# Designing a minibinder against a DUF2147 domain-containing protein

The target is a DUF2147 domain-containing protein from Alkanindiges.

Target sequence: MNIKVLTNSLLVMAALFYSPALFASNAIVGKWKVVDSKSGVVKSISEVTEEPDGTFSVKIDRFVNSLRKENPYCTKCPPPFHNKPLLGLKLVWGLKPGSKPNEYINGYALDIDSGKIYRGKAKLSDDGRRLKMRGYVGTSVLGRTEVWIRADE

Starting binder: DLSPEDKKKLKELFEGLKYQFRDFPKPLKIAKEIEKEPDIDKKFKGLLKFLKILKKKAEKDPDSKKDLEKMVKGAQKLINMVKKIIKRRQ

Modelled complex:
């Protein structure tokens, strides 16, 4: 009598019940259309990357329909960003996976217009197509949210 | 006669309020004027008036209601902090 067949069937059923909901912590990675909330116009393409320390950062990949071509430098920014080129500037950093799937917390965001640094968090939509980027001061109630749309390259 | 901790927290909350309103010239101007007011009791009264204006506008403008209600929540947070400061001084 061959018992191995019953054991394999039980292990398969157990794996289905005990399979963790493994969400890739890097689902945020890729390129995103940054949309102006008032006009609905795409301002730029940003790129989210995973850093060696497991945090996520955002850089400006390119500008679209933006006056930034006229002033391509971070002229109002503090060190170490002062007068750095805006293209490729890492303006969001330190985002960590949160306790819930698709949440990213405890980051920092540079506002290139004012030079101020805010706390940052993000939430990825269930379909992975939208990214809510929120900057805030002190409490998350005192903040601003942008919705970025995944760019298919 | 604010403590250093209260001064720091109040500054932080006003910075957050101004950040929240940065694309709305009229509310932003009002927030800056209230921030400049040195008398804590007048500052509180100014914040209460500002809250009433935001609430009234939210009721009249359904297209902007969600954004205005977020601004109301922000203004309320600042009002609550100033109220705590006033109660500690009495």
């Amino acid at each position: 009598m061959n018992i191995k067949v019953l054991t394999n069937s039980l292990l398969v059923m157990a794996a289905l019940f005990y399979s963790p909901a493994l969400f890739a912590s890097n689902a945020i990675v890729g390129k995103w259309k940054v949309v102006d909330s008032k006009s609905g116009v795409v301002k730029s393409i940003s790129e989210v990357t995973e850093e060696p320390d497991g945090t996520f950062s955002v850089k400006i990949d390119r500008f679209v329909n933006s006056l930034r071509k006229e002033n391509p430098y971070c002229t109002k920014c503090p060190p170490p960003f002062h007068n750095k080129p805006l293209l490729g500037l890492k303006l969001v950093w330190g985002l960590k996976p949160g306790s819930k799937p698709n949440e990213y917390i405890n980051g920092y965001a540079l506002d290139i217009d004012s030079g101020k640094i805010y706390r940052g968090k993000a939430k990825l939509s269930d379909d992975g197509r939208r990214l809510k980027m929120r900057g805030y001061v002190g409490t998350s109630v005192l903040g601003r949210t942008e919705v970025w749309i995944r760019a298919d390259e | 006669d604010l403590s250093p901790e209260d001064k720091k927290k109040l500054k932080e909350l006003f910075e957050g309020l101004k950040y929240q309103f940065r694309d709305f010239p009229k509310p932003l101007k009002i927030a800056k004027e209230i921030e400049k007011e040195p008398d804590i009791d007048k500052k509180f009264k100014g914040l209460l008036k500002f809250l009433k204006i935001l609430k009234k506008k939210a009721e009249k403008d359904p297209d902007s209601k969600k954004d205005l209600e977020k601004m109301v929540k922000g203004a309320q947070k600042l009002i609550n902090m100033v109220k705590k400061i006033i109660k500690r001084r009495q």

All structures and binding outcomes here are computed estimates; none has been measured.

## The binder's first helix and loops

Step 1. Binder loop residue Asp23 forms a salt bridge with target Arg144. Is Asp23Glu a predicted gain or loss for binding?

Result: Seemingly a loss, so the starting design remains the reference. The variant has no reliable docked position. Since the charge is unchanged, the longer side chain may fit the bridge poorly.

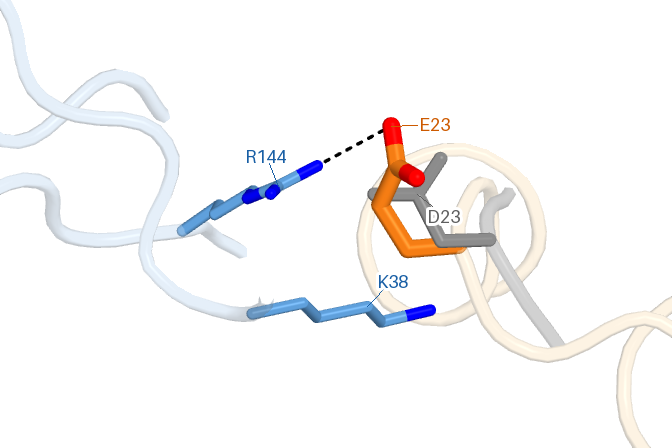
Asp23Glu with target Lys38 and Arg144; close-ups show the old side chain gray, the new one orange and target residues blue. The close-ups each come from a single predicted structure, whose polar contacts are dashed; only those that persist from model to model count as bonds in the text.

Step 2. Binder loop residue Met71 makes no lasting target contact. Would Met71Gly be preferred over the reference?

Result: Yes, it is predicted to bind far better and becomes the reference. Gly71 also makes no lasting contact, but the interface shifts. Binder Leu17 replaces Leu13 against target Leu142, and binder Gln20 moves its hydrogen bond from the backbone of target Val141 to that of Gly143. Binder Leu78 now packs against Val141, while binder Lys77 leaves target Thr139. Glycine's flexibility may permit this new fit.

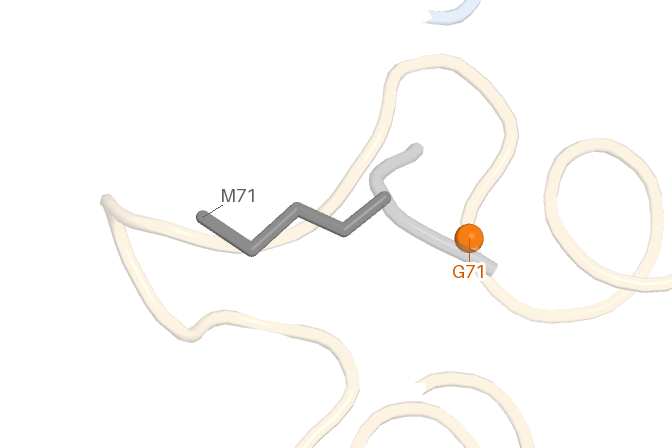
Met71Gly with the two binders superimposed and no target residue near enough to draw.

Step 3. Lys18, in the binder's helix 1, has no consistent target partner. Would swapping in Lys18Glu improve modelled binding?

Result: No, it is a large predicted setback and is dropped. The variant finds no convincing placement, which the contacts do not explain.

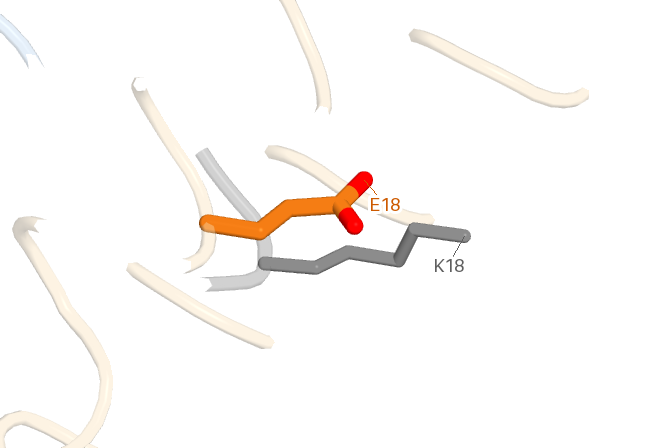
Lys18Glu overlaid on the reference pose, with no target residue near enough to draw.

## Around target Val141 and Tyr118

Step 4. Lys77, in the binder's helix 4, only grazes target Val141. Does Lys77Glu weaken predicted binding?

Result: No, modelled binding looks unaffected, and the reference stays. Glu77 grazes Val141 too, suggesting that the sign of the charge matters little here.

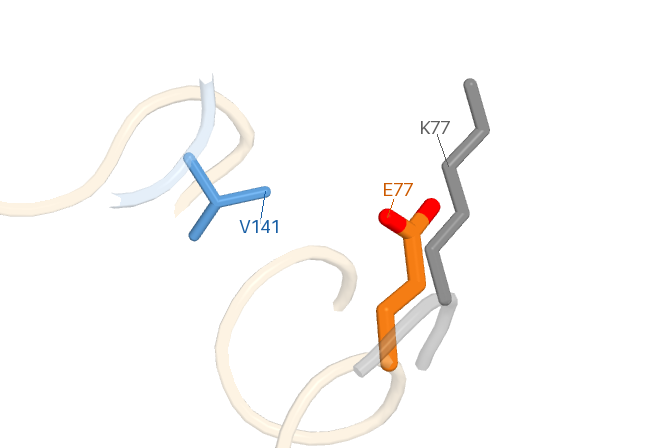
Lys77Glu beside target Val141.

Step 5. Binder Leu78, also in helix 4, rests against target Val141 and Leu142. What is the predicted consequence of Leu78Val?

Result: Decline, and a large one, so Leu78 stays. The model cannot place the variant with confidence. Valine is shorter and less suited to helices, so it may fail to reach this hydrophobic pair.

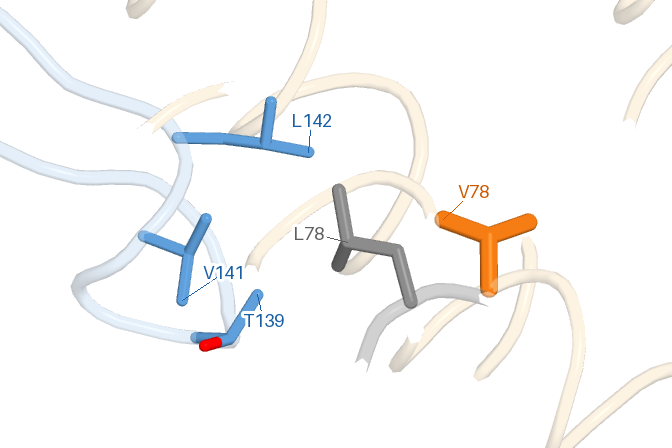
Leu78Val overlaid on the reference pose, with target Thr139, Val141 and Leu142.

Step 6. Binder Tyr19, in helix 1, lies against target Tyr118, Gly135, Val137, Gly143 and Arg144. Does Tyr19Arg compromise predicted binding?

Result: Yes, severely, and it is discarded. No dependable binding arrangement emerges. A broad ring probably suits the flat surface that the glycines leave open, whereas arginine is flexible and brings positive charge near Arg144.

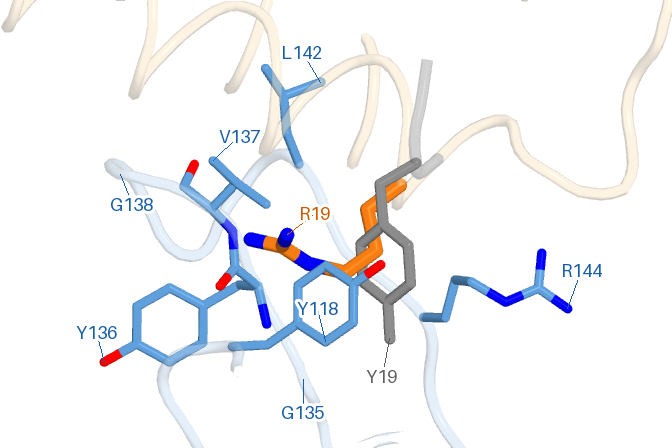
Tyr19Arg overlaid on the reference pose, with target residues including Tyr118, Val137 and Arg144.

Step 7. Binder Lys77 still just brushes target Val141. Is Lys77Leu a gain or a loss in the model?

Result: Seemingly a large loss, so lysine stays. The variant's placement is uncertain, and so light a contact does not explain why. With lysine and glutamate both tolerated, this position may need a polar side chain.

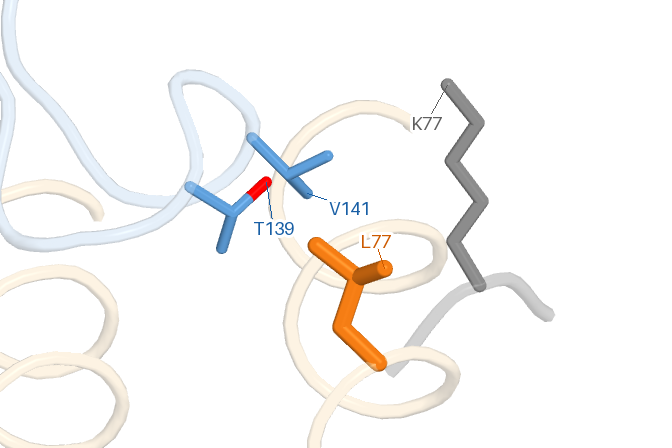
Lys77Leu overlaid on the reference pose, with target Thr139 and Val141.

## The binder's loops and the face of helix 1

Step 8. Binder loop residue Lys65 has no regular contact with the target. Would Lys65Met be preferred over the reference?

Result: Yes, it is predicted to bind better and becomes the reference. Met65 makes no regular contact either, but its neighbors gain some. Binder Asp67 forms hydrogen bonds involving the backbone with target Arg134 and Thr145, and binder Glu69 packs against target Ser140. Removing a positive charge may help this loop settle near Arg134.

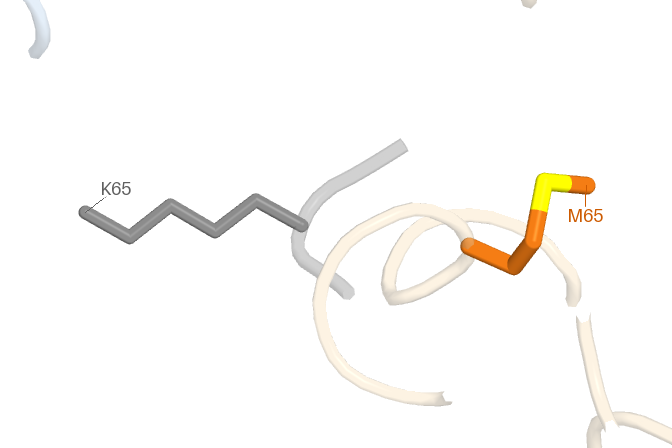
Lys65Met with the two binders superimposed and no target residue near enough to draw.

Step 9. Binder Tyr19 now covers target Tyr118, Val137, Gly143 and Arg144. Would swapping in Tyr19His improve modelled binding?

Result: No, it is a major predicted setback and is set aside. The variant does not dock reliably. Histidine's smaller, more polar ring probably covers the patch too poorly.

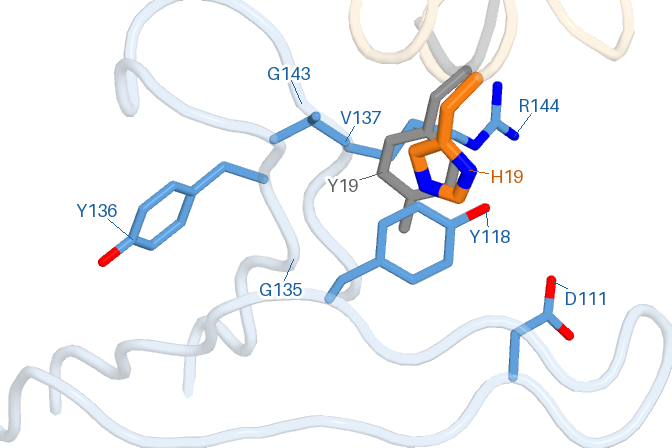
Tyr19His overlaid on the reference pose, with target residues including Tyr118, Val137 and Arg144.

Step 10. Binder loop residue Arg22 forms a salt bridge with target Asp111 and packs against target Arg144, despite their like charges. Does Arg22Tyr weaken predicted binding?

Result: No, modelled binding is about the same, and Arg22 is retained. Tyr22 still packs against Arg144. Losing the salt bridge and relieving the repulsion may roughly cancel.

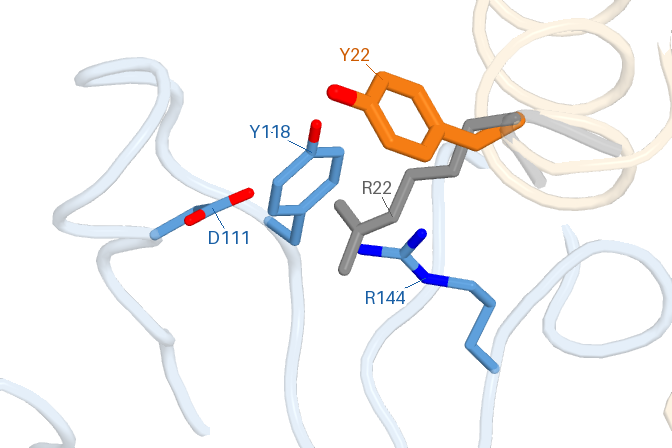
Arg22Tyr with target Asp111, Tyr118 and Arg144.

Step 11. Binder Glu15, in helix 1, lightly touches target Lys116 and Val137. What does the model expect from Glu15Ala?

Result: Decline, so Glu15 stays. Ala15 keeps only the light touch on Val137, while binder Asp67 gains a salt bridge with target Arg144. That bridge apparently cannot offset losing a negative charge near Lys116.

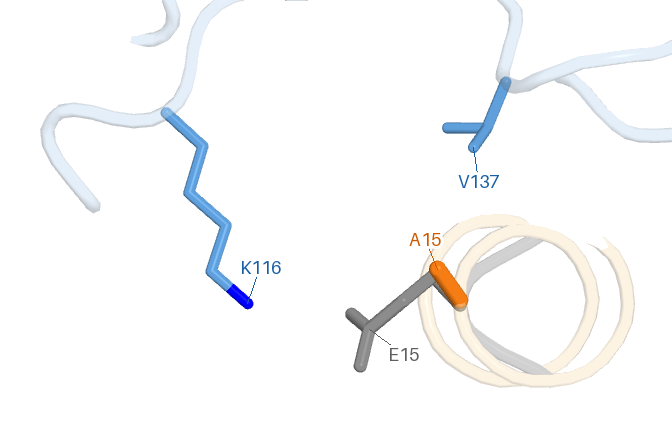
Glu15Ala with target Lys116 and Val137.

Step 12. Binder Tyr19 still sits on target Tyr118, Val137, Gly143 and Arg144. Does Tyr19Asp compromise predicted binding?

Result: Yes, greatly, and tyrosine is kept. No trustworthy complex is predicted. Aspartate could in principle pair with Arg144, but, like arginine and histidine, it probably cannot replace tyrosine's broad packing surface.

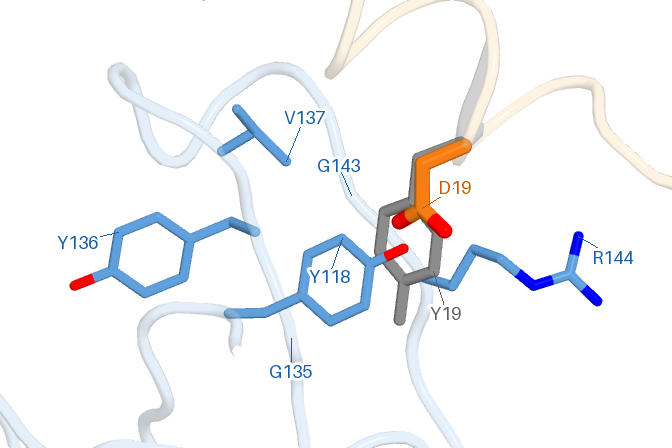
Tyr19Asp overlaid on the reference pose, with target residues including Tyr118, Val137 and Arg144.

Step 13. Binder Leu17, in helix 1, packs against target Leu142. Is Leu17Val a predicted gain or loss?

Result: Seemingly a wash, leaving the reference unchanged. Val17 keeps the contact with Leu142, so a smaller hydrophobic side chain appears sufficient here.

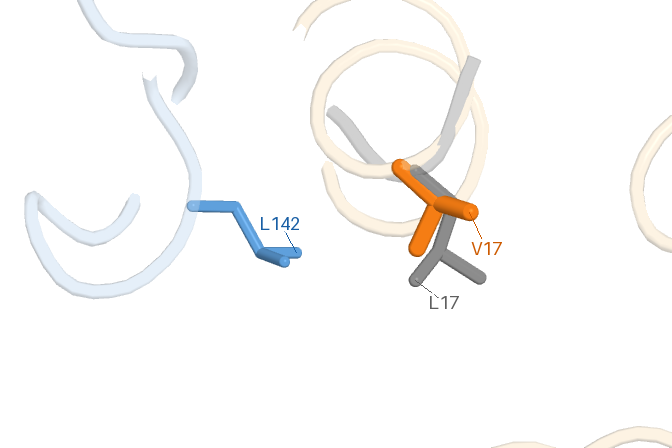
Leu17Val beside target Leu142.

Step 14. Binder Lys18 still lacks a consistent target partner. Would Lys18Glu be preferred over the present reference?

Result: Yes, it is predicted to bind better and becomes the reference. Glu18 lightly touches target Lys116, where opposite charges may help. The same mutation fared far worse in step 3, and the only sequence difference is Lys65Met. Perhaps the added loop contacts steady the complex enough for glutamate to be useful.

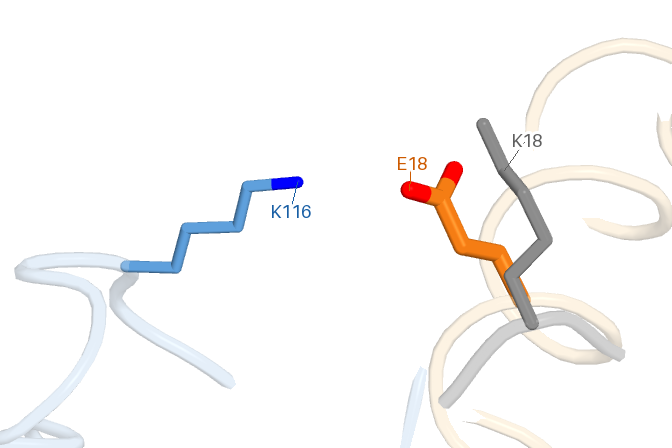
Lys18Glu beside target Lys116.

## The binder's helix 4

Step 15. Binder Asn80 makes no persistent target contact. Would swapping in Asn80Asp improve modelled binding?

Result: No, it is predicted to be a lateral change and is not adopted. Asp80 makes no persistent contact either, which probably explains why the added charge matters little.

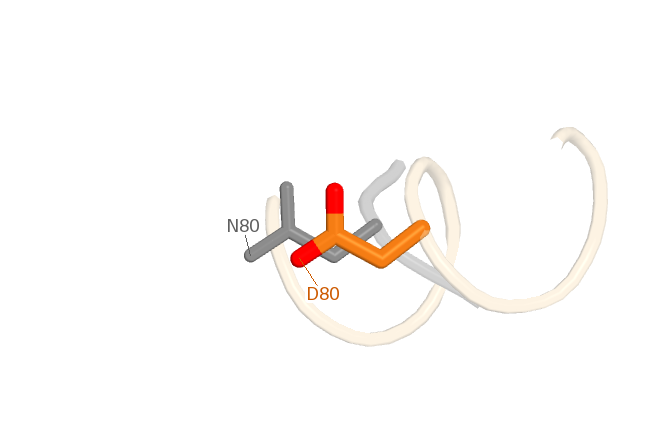
Asn80Asp, with no target residue near enough to draw.

## What the target wants from a binder

The best design carries Lys18Glu + Lys65Met + Met71Gly. It is predicted to bind far better than the start, with a confidently modelled interface.

Final binder: DLSPEDKKKLKELFEGLEYQFRDFPKPLKIAKEIEKEPDIDKKFKGLLKFLKILKKKAEKDPDSMKDLEKGVKGAQKLINMVKKIIKRRQ

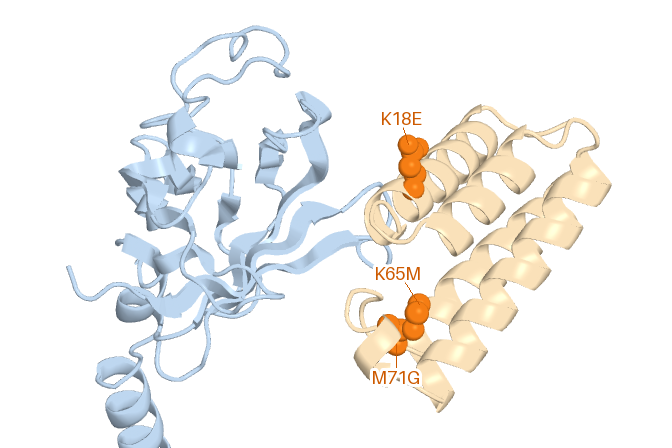
The final complex, with the target pale blue, the binder pale orange and the mutated side chains as orange spheres.

The predictions favor tyrosine at binder position 19, spread over target Tyr118, Gly135, Val137, Gly143 and Arg144. They also favor hydrophobic cover for target Val141 and Leu142: leucine at binder position 78, and leucine or valine at 17. Binder Leu68 and Gln20 add packing there, and Gln20 hydrogen-bonds to the target's Gly143 backbone.

Around this core, the models favor acidic side chains near the target's basic ones. Binder Asp23 pairs with target Arg144, and binder Glu15 and Glu18 appear to suit target Lys116. In the final model, binder Glu69 forms salt bridges with target Lys121 and Arg134 and hydrogen-bonds to Ser140 and Val141, while binder Asp67 hydrogen-bonds to target Arg134 and Thr145. Binder Gly71 and Met65 seem to help indirectly, and Glu18 is favored only with Met65 present.

Within the binder, the predictions tolerate tyrosine at 22, glutamate at 77 and aspartate at 80. They argue against arginine, histidine or aspartate at 19, valine at 78, leucine at 77, glutamate at 23 and alanine at 15.